Mutating a nanobody against the phosphatase YihX

The target is YihX, a bacterial alpha-D-glucose-1-phosphate phosphatase, and the binder is a 123-residue nanobody. The site spans helices, strand residues and loops, and mixes hydrophobic and aromatic side chains with several acidic ones. All structures and outcomes here are computed predictions, not laboratory measurements.

Target sequence: MTKLFVFDLGNVILPFEHRQIGAKLYERSRDRKGLTPQRIFDILFDMEKGLINPYEEGLMSSSEFFGGLKSRFELDMDIEAFKDIWNPIFREDRDVNKAILYLKERDYPLFLLSNTNELHFSYIIEKYPIVHVFDEWILSFEVGAKKPEERIFRTIFEKMDIPAGEVFYIDDIARYVEAAKGLGIDGMVFRDGKQLWDVVNKKVDRQATRARTLRSS

Starting nanobody: QVQLQESGGGLVQAGGSLRLSCTTSGFNFSFYSPSWFRQAPGEEREFVGAISSGLNTTDYADSVKGRFTISRDNAKNTFYLQMNSLKTEDTAVYYCAAGRGNRLRTEESFAYWGQGTQVTVSS

Predicted structure:
């Protein structure tokens, strides 16, 4: 019986488009001979070697991250101009918000578990009220570990004394859901808000039906 | 090492004013919602007020609404409780706390607590 829902942030709660960051930083670079928009994007966001990874792991401050990018890409900008490029990549999803609010109305505890960075999350908490519905924010840069590492998932149990089988994890990345399942945490690979609603509504309804059956015996 | 330290407590006459401060260190203050709680002798600790992280919305207990104001200074990692029109029933140990999530009236939502400062309101 699910007692806790844990949500990924990016491309679940807040869809994002970050592909234009490379082009926008390229327009602010003094070194046009050795760089392209695509090369800047790949250096930043490559899944294994991207500069984002140590930043998401909390290995550097926001000023260290920006300073490194400024030097590496020879950017002619200050951090405030960088934030104007870096931060506004998110949008809301009405169907996902509906499912979250439905669970909240029924008093389910809700955790957020995200591979993210300090600049993005500072922007998000000021811009998107939905994240304030959650009871906990588990953030990779604060934990010092990121998905799919076991350590970030184990933080759930540091925050709440709960059996793993009573936790349900929602993420758009299949190998992260598989990592959670390796710890006994049930989950789904998120595709869209309609799919999420169907899963959530069936879980809530099935649990309400089981509770009525036990009472009538 | 996370630390919260209250200051500014003391003795005050009914109808007077007092300002409490809470200085914080050891965590990213902007990601936490500061809160004040209080405990009178022989009573359970009760919620006084909070200011949410990011949104900066405030919430107050009915008993203090209109008389107390919570505020924060992120540059100094400090938050405040301005207490005006004090009454003898405001006498308590005042605790600052920092937490996150959406249940800011509930003690269980706060990971970090100060040691408390005494406020005594005489008639």
């Amino acid at each position: 019986m699910t007692k806790l829902f844990v949500f990924d942030l990016g491309n679940v709660i807040l869809p994002f488009e970050h592909r234009q960051i490379g082009a926008k930083l390229y327009e602010r670079s003094r070194d046009r001979k050795g760089l392209t928009p695509q090369r800047i994007f790949d250096i930043l966001f490559d899944m294994e070697k991207g500069l984002i990874n140590p930043y998401e792991e909390g290995l550097m401050s926001s000023s260290e991250f920006f300073g490194g990018l400024k030097s590496r890409f020879e950017l002619d900008m200050d951090i405030e101009a960088f934030k104007d490029i870096w931060n506004p990549i998110f949008r809301e999803d009405r169907d996902v918000n509906k499912a979250i609010l439905y669970l909240k109305e029924r008093d389910y505890p809700l955790f957020l578990l995200s591979n993210t960075n300090e600049l993005h999350f500072s922007y998000i908490i000021e811009k998107y009220p939905i994240v304030h519905v959650f009871d906990e924010w588990i953030l990779s840069f604060e934990v010092g570990a990121k998905k799919p590492e076991e350590r970030i998932f184990r933080t759930i149990f540091e925050k709440m004394d709960i059996p793993a089988g009573e936790v349900f994890y929602i993420d758009d990345i299949a190998r992260y859901v598989e990592a959670a399942k390796g710890l006994g945490i049930d989950g789904m690979v998120f595709r869209d808000g309609k799919q999420l609603w169907d899963v959530v509504n069936k879980k809530v309804d099935r649990q309400a039906t089981r509770a009525r059956t036990l009472r009538s015996s | 090492q996370v630390q919260l330290q209250e200051s500014g407590g003391g003795l005050v006459q009914a109808g007077g004013s007092l300002r409490l401060s809470c200085t914080t260190s050891g965590f990213n203050f902007s990601f936490y919602s500061p809160s004040w709680f209080r405990q009178a002798p022989g009573e359970e600790r009760e919620f006084v007020g909070a200011i949410s992280s990011g949104l900066n919305t405030t919430d107050y207990a009915d008993s203090v609404k209109g008389r107390f104001t919570i505020s924060r200074d992120n540059a100094k990692n400090t938050f405040y409780l301005q207490m005006n029109s004090l009454k003898t029933e405001d006498t308590a140990v005042y605790y600052c706390a920092a937490g996150r999530g959406n249940r800011l009236r509930t003690e269980e939502s706060f990971a970090y607590w100060g040691q408390g400062t005494q406020v005594t309101v005489s008639s």

Numbering runs sequentially along each chain, without an antibody numbering scheme. Each variant is made from the running best, initially the starting nanobody, and compared with it.

The first variant changes Phe31 to Val in CDR1 and Arg103 to Gln in CDR3. Phe31 rests against the target's Glu118, Phe121, Ser122, Ile125 and Phe141, while Arg103 forms salt bridges with target Asp107 and Asp135, close to the like-charged Lys104. The pair is predicted to diminish binding greatly and is dropped. No reliable pose emerges. Valine probably cannot cover the ring's patch, and glutamine cannot make salt bridges, but the two effects cannot be separated.

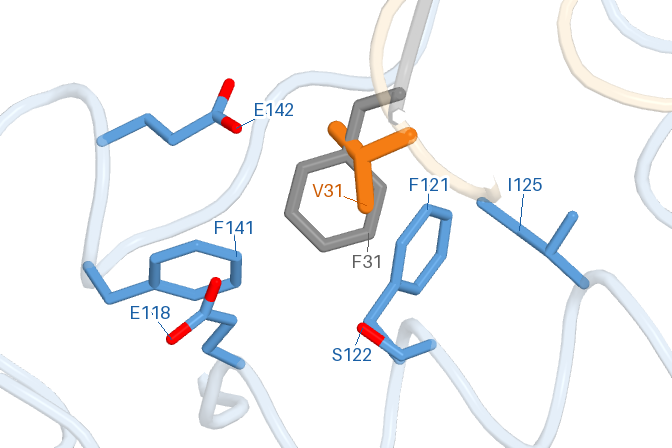
Phe31 to Val near target Glu118, Phe121, Ile125 and Phe141, with the old side chain gray, the new one orange and target residues blue. Each close-up shows one of several predicted models, with close polar atoms joined by dashes; only those that persist from model to model count as bonds in the text.

Next is Leu55 to Thr in CDR2, where the leucine lies against target His132. This is predicted to diminish binding, so leucine stays. The variant's placement is uncertain, but a shorter, more polar side chain plausibly covers the histidine ring less well.

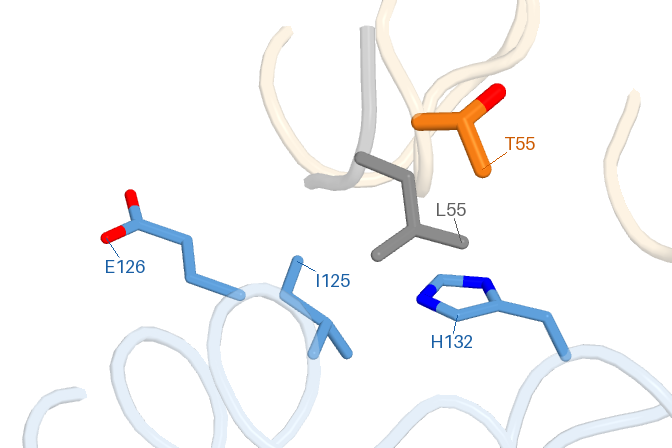
Leu55 to Thr, with target Ile125, Glu126 and His132.

Gly54 to Arg alters the neighboring CDR2 residue, which only grazes target Ile125 and Glu126. Predicted binding diminishes sharply, and the mutation is discarded. There is no dependable pose to inspect. Despite the nearby glutamate, there may be no room for arginine, or the loop may need glycine's backbone freedom.

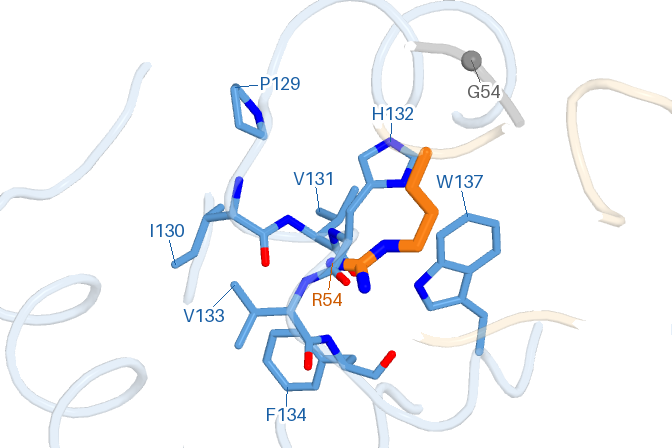
Gly54 to Arg, overlaid on the earlier pose, with target Pro129, Val131, His132 and Trp137.

Ser53 to Trp replaces a CDR2 residue in light contact with target Ile125, His132 and Trp137. It is predicted to diminish binding greatly and is not kept. The complex cannot be modelled with confidence, though a likely explanation is that the indole is too large for this spot.

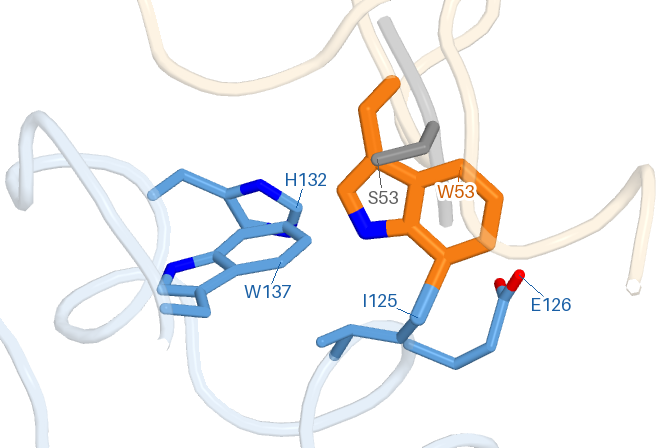
Ser53 to Trp, with target Ile125, Glu126, His132 and Trp137.

Leu55 to Lys returns to the leucine that leans on target His132. The prediction is strongly diminished binding, and leucine again stays. No trustworthy pose results. Taken with threonine, this suggests that the position prefers a nonpolar side chain and tolerates a positive charge especially poorly.

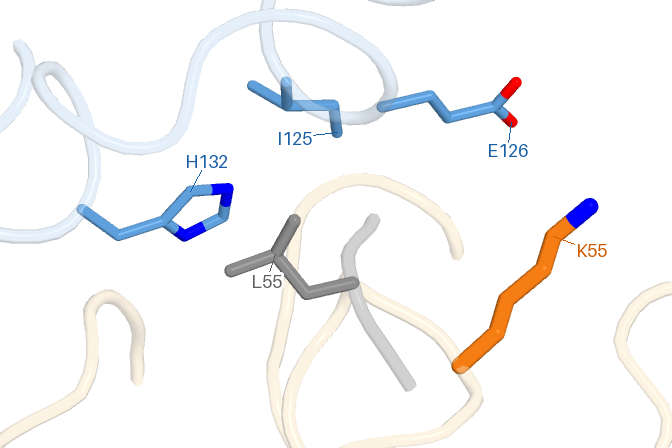
Lys in place of Leu55, overlaid on the earlier pose, with target Ile125, Glu126 and His132.

Another variant combines Asn28 to Asp in CDR1 with Gly54 to Pro. Asn28 hydrogen bonds to target Glu118, and Gly54 skims target Ile125 and Glu126. Together they are predicted to diminish binding severely, and both are dropped. The binding geometry is unresolved. Aspartate could repel Glu118 and proline could distort CDR2, so either or both may be responsible.

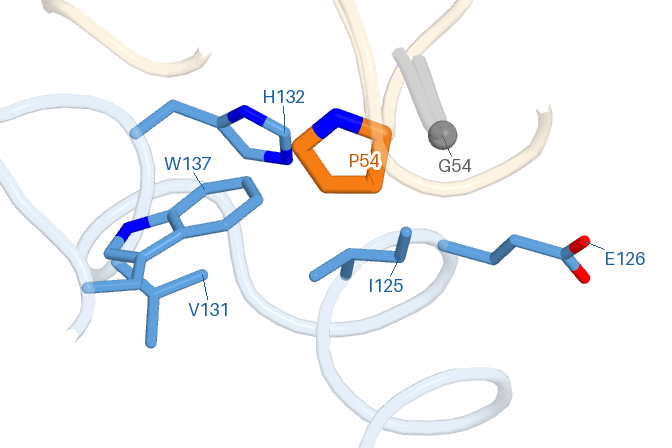
Gly54 to Pro, overlaid on the earlier pose, with target Ile125, Glu126, His132 and Trp137.

Ser53 to Ala removes the hydroxyl from the serine beside target Ile125, His132 and Trp137. This is predicted to boost binding greatly, and the variant becomes the running best. Ala53 makes a hydrogen bond to His132 through its backbone. Losing a polar group in fairly hydrophobic surroundings probably lets the loop settle against the target. Tryptophan is hydrophobic too, so small size appears to matter as well.

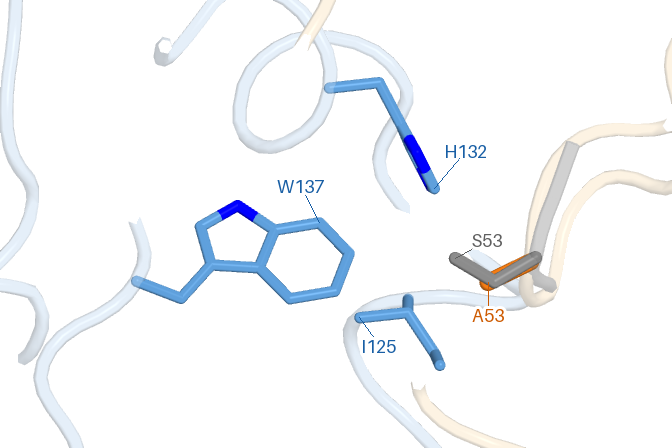
Ser53 to Ala, with target Ile125, His132 and Trp137.

With Ala53 in place, Gly54 to Val changes the glycine that still brushes target Ile125 and Glu126. Modelled binding is greatly diminished, so glycine is retained. The nanobody has no convincing placement. Arginine and valine have little in common, which suggests that the trouble is adding a side chain here, through either crowding or backbone strain.

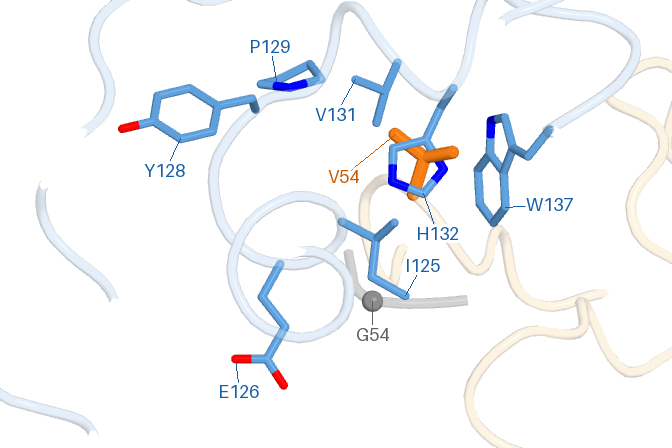
Gly54 to Val, overlaid on the earlier pose, with target Ile125, Glu126, Pro129 and His132.

In CDR3, Asn102 to Pro replaces a residue that hydrogen bonds to target Lys104 and to the backbone of Val133, and also sits against Val133. The mutation is predicted to boost binding and joins Ala53 in the running best. Pro102 nestles against target Val133 and Asp135 without those hydrogen bonds, and elsewhere the nanobody's Asn28 loses its bond to target Glu118. Proline may hold the loop in a suitable shape, with that rigidity and packing outweighing the lost bonds.

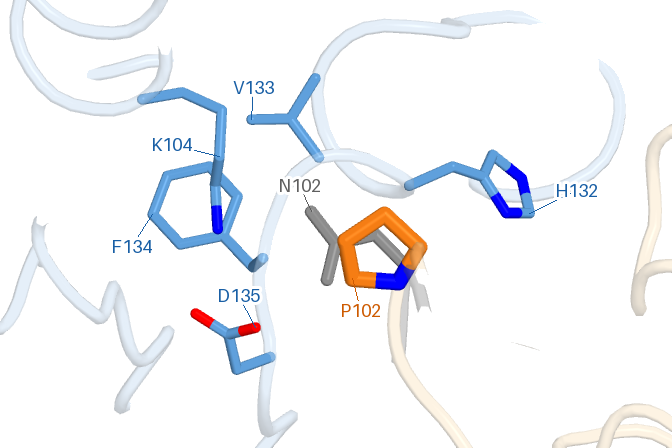
Asn102 to Pro, with target Lys104, Val133, Phe134 and Asp135.

Asn28 to Tyr then comes with Gly101 to Ser in CDR3. At this point Asn28 contacts and hydrogen bonds to target Glu142, while Gly101 lightly touches target His132, Phe134 and Asp135. The combination is predicted to diminish binding greatly and is set aside. Tyr28 lies against target Glu118, Phe141 and Glu142, but Ser101 only grazes Asp135, and the nanobody's Pro102 loses its packing against Val133 and Asp135. A displaced CDR3 may cost more than the tyrosine adds, although neither mutation is tested alone.

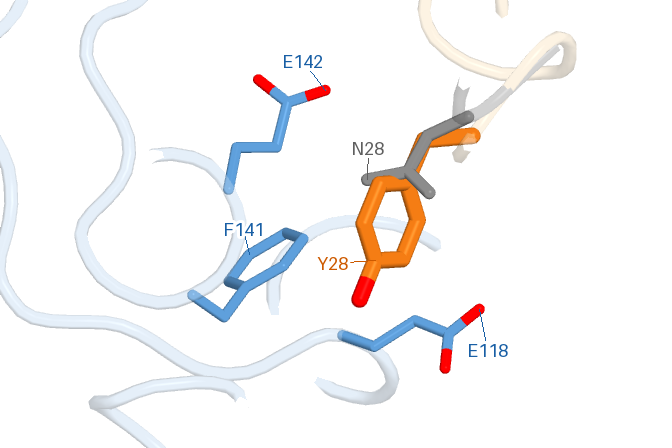
Asn28 to Tyr, with target Glu118, Phe141 and Glu142.

Tyr32 to Arg changes a CDR1 residue that has only marginal contact with target Glu142. Predicted binding diminishes steeply, and tyrosine stays. Arg32 does form a salt bridge with Glu142, so the contacts do not explain the result. Perhaps the tyrosine supports the loops, or the new charge competes with the nanobody's Arg100 for the same glutamate.

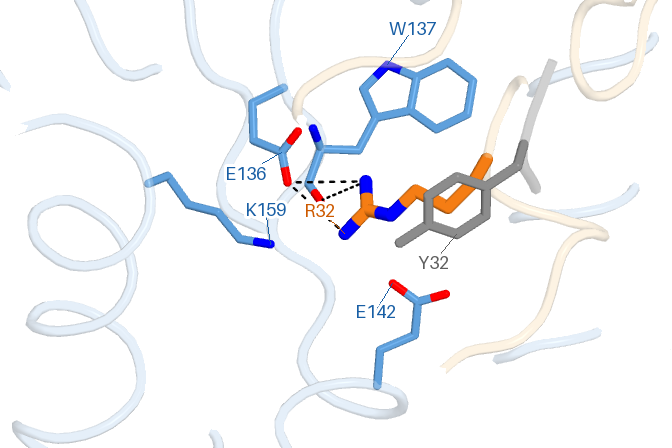
Tyr32 to Arg, with target Glu136, Trp137, Glu142 and Lys159.

The next variant pairs Ser30 to Leu in CDR1 with Thr106 to Arg in CDR3. Ser30 just reaches target Ile125, and Thr106 has no consistent target contact. The pair is predicted to boost binding, and both enter the running best. Leu30 only brushes target Ser122 and Ile125, and Arg106 finds no steady partner, so the contacts explain little. Extra hydrophobic cover or a longer-range attraction to the acidic site could contribute, but neither mutation can take the credit alone.

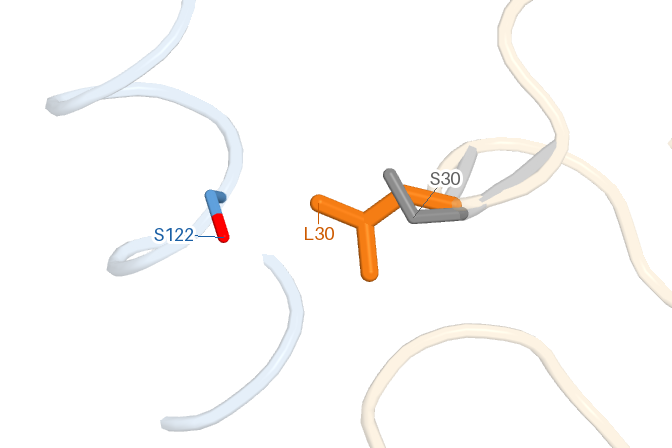
Ser30 to Leu, with target Ser122.

Asn28 to Asp is now combined with Leu30 to Phe. In the running best, Asn28 has faint contacts with target Glu118, Phe141 and Glu142, as Leu30 does with Ser122 and Ile125. This variant is predicted to diminish binding greatly and is not carried forward. Its pose is uncertain. A carboxylate near two glutamates is a plausible liability, consistent with the earlier Asp28 variant, but both cases include a second mutation, and here the phenyl ring may also fit poorly.

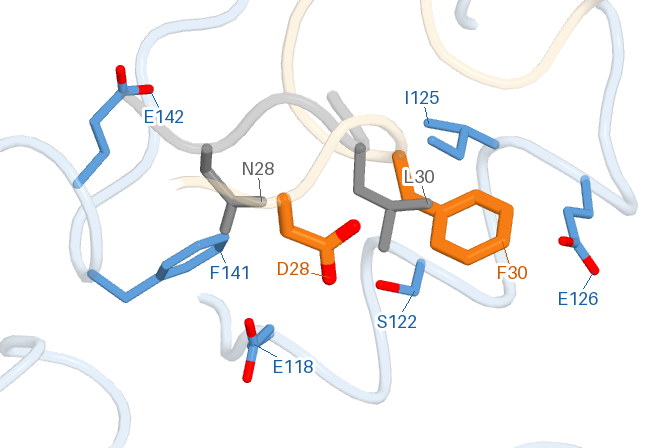
Leu30 to Phe and Asn28 to Asp, with target Glu118, Ser122, Ile125, Phe141 and Glu142.

Arg100 to Tyr replaces a CDR3 residue that forms salt bridges with target Glu136 and Glu142, lies against Trp137 and hydrogen bonds to that tryptophan's backbone. Computed binding is greatly diminished, so arginine remains. No reliable complex is obtained. Tyrosine might offer some packing, but it presumably cannot replace a guanidinium group that serves acidic side chains and a backbone acceptor at once.

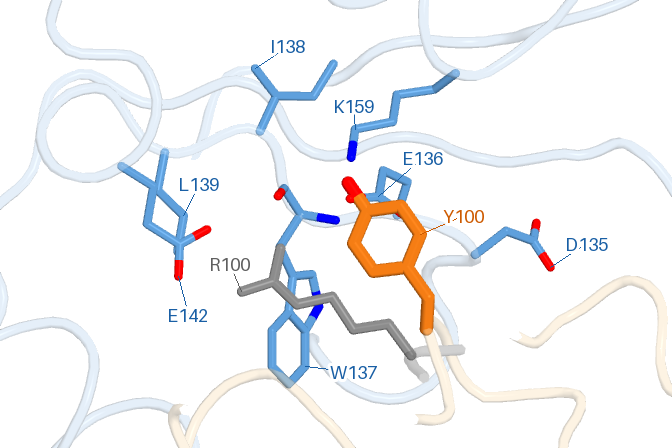
Arg100 to Tyr, overlaid on the earlier pose, with target Glu136, Trp137, Leu139 and Glu142.

Gly101 to Tyr puts a ring on the residue that skirts target His132, Phe134 and Asp135. It is predicted to diminish binding greatly, and glycine is kept. Tyr101 presses against target Asp135 and Glu136 and hydrogen bonds to Glu136, so its contacts alone do not account for the loss. CDR3 may need glycine to adopt its shape, which would also fit the Ser101 variant.

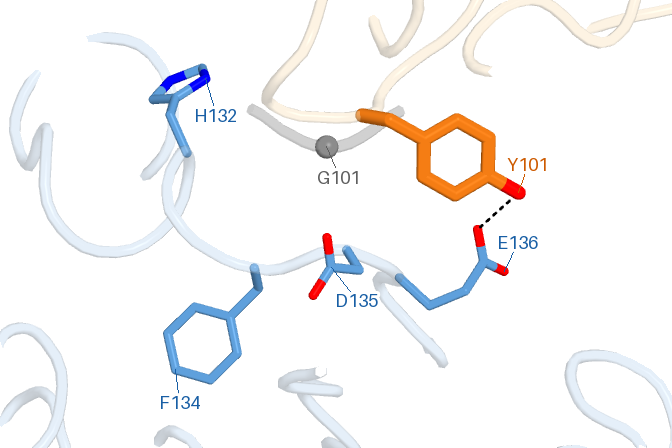
Gly101 to Tyr, with target His132, Phe134, Asp135 and Glu136.

The best design overall carries Ser30 to Leu, Ser53 to Ala, Asn102 to Pro and Thr106 to Arg. Together these are predicted to boost binding greatly over the start, and the interface is modelled with confidence.

Final nanobody: QVQLQESGGGLVQAGGSLRLSCTTSGFNFLFYSPSWFRQAPGEEREFVGAISAGLNTTDYADSVKGRFTISRDNAKNTFYLQMNSLKTEDTAVYYCAAGRGPRLRREESFAYWGQGTQVTVSS

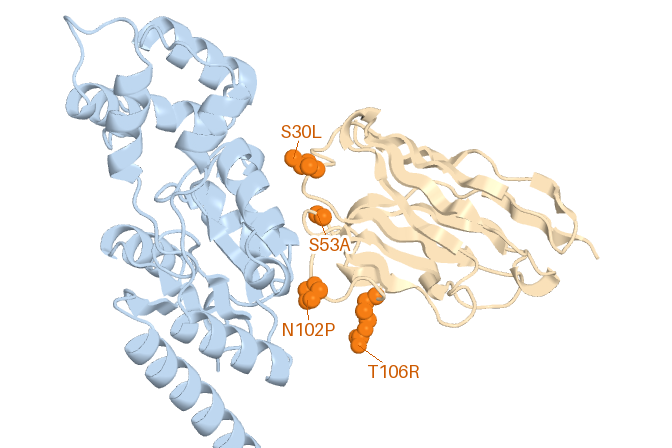
The whole final complex, with the target pale blue, the nanobody pale orange and the side chains that differ from the start as orange spheres.

For this target, the predictions favor an interface carried by nanobody positions 31, 55, 100, 102 and 103. An aromatic Phe31 covers the patch around target Phe121, Ile125, Trp137 and Phe141, and a nonpolar Leu55 rests on target His132. Arg100 supplies positive charge to target Glu136 and Glu142 while engaging Trp137, Pro102 fits against Val133 and Asp135, and Arg103 pairs with Asp107. The case for Phe31 and Arg103 rests on their contacts and a joint mutation. Around these residues, the predictions favor small ones: alanine at 53 and glycine at 54 and 101. Leu30 and Arg106 are favored as a pair.

The predictions argue against bulk at 53, 54 or 101, polar or charged replacements for Leu55, giving up Arg100, arginine at 32 and, less certainly, an acid at 28. They also caution against judging a mutation by its new contacts, since an added salt bridge or hydrogen bond can accompany much weaker predicted binding.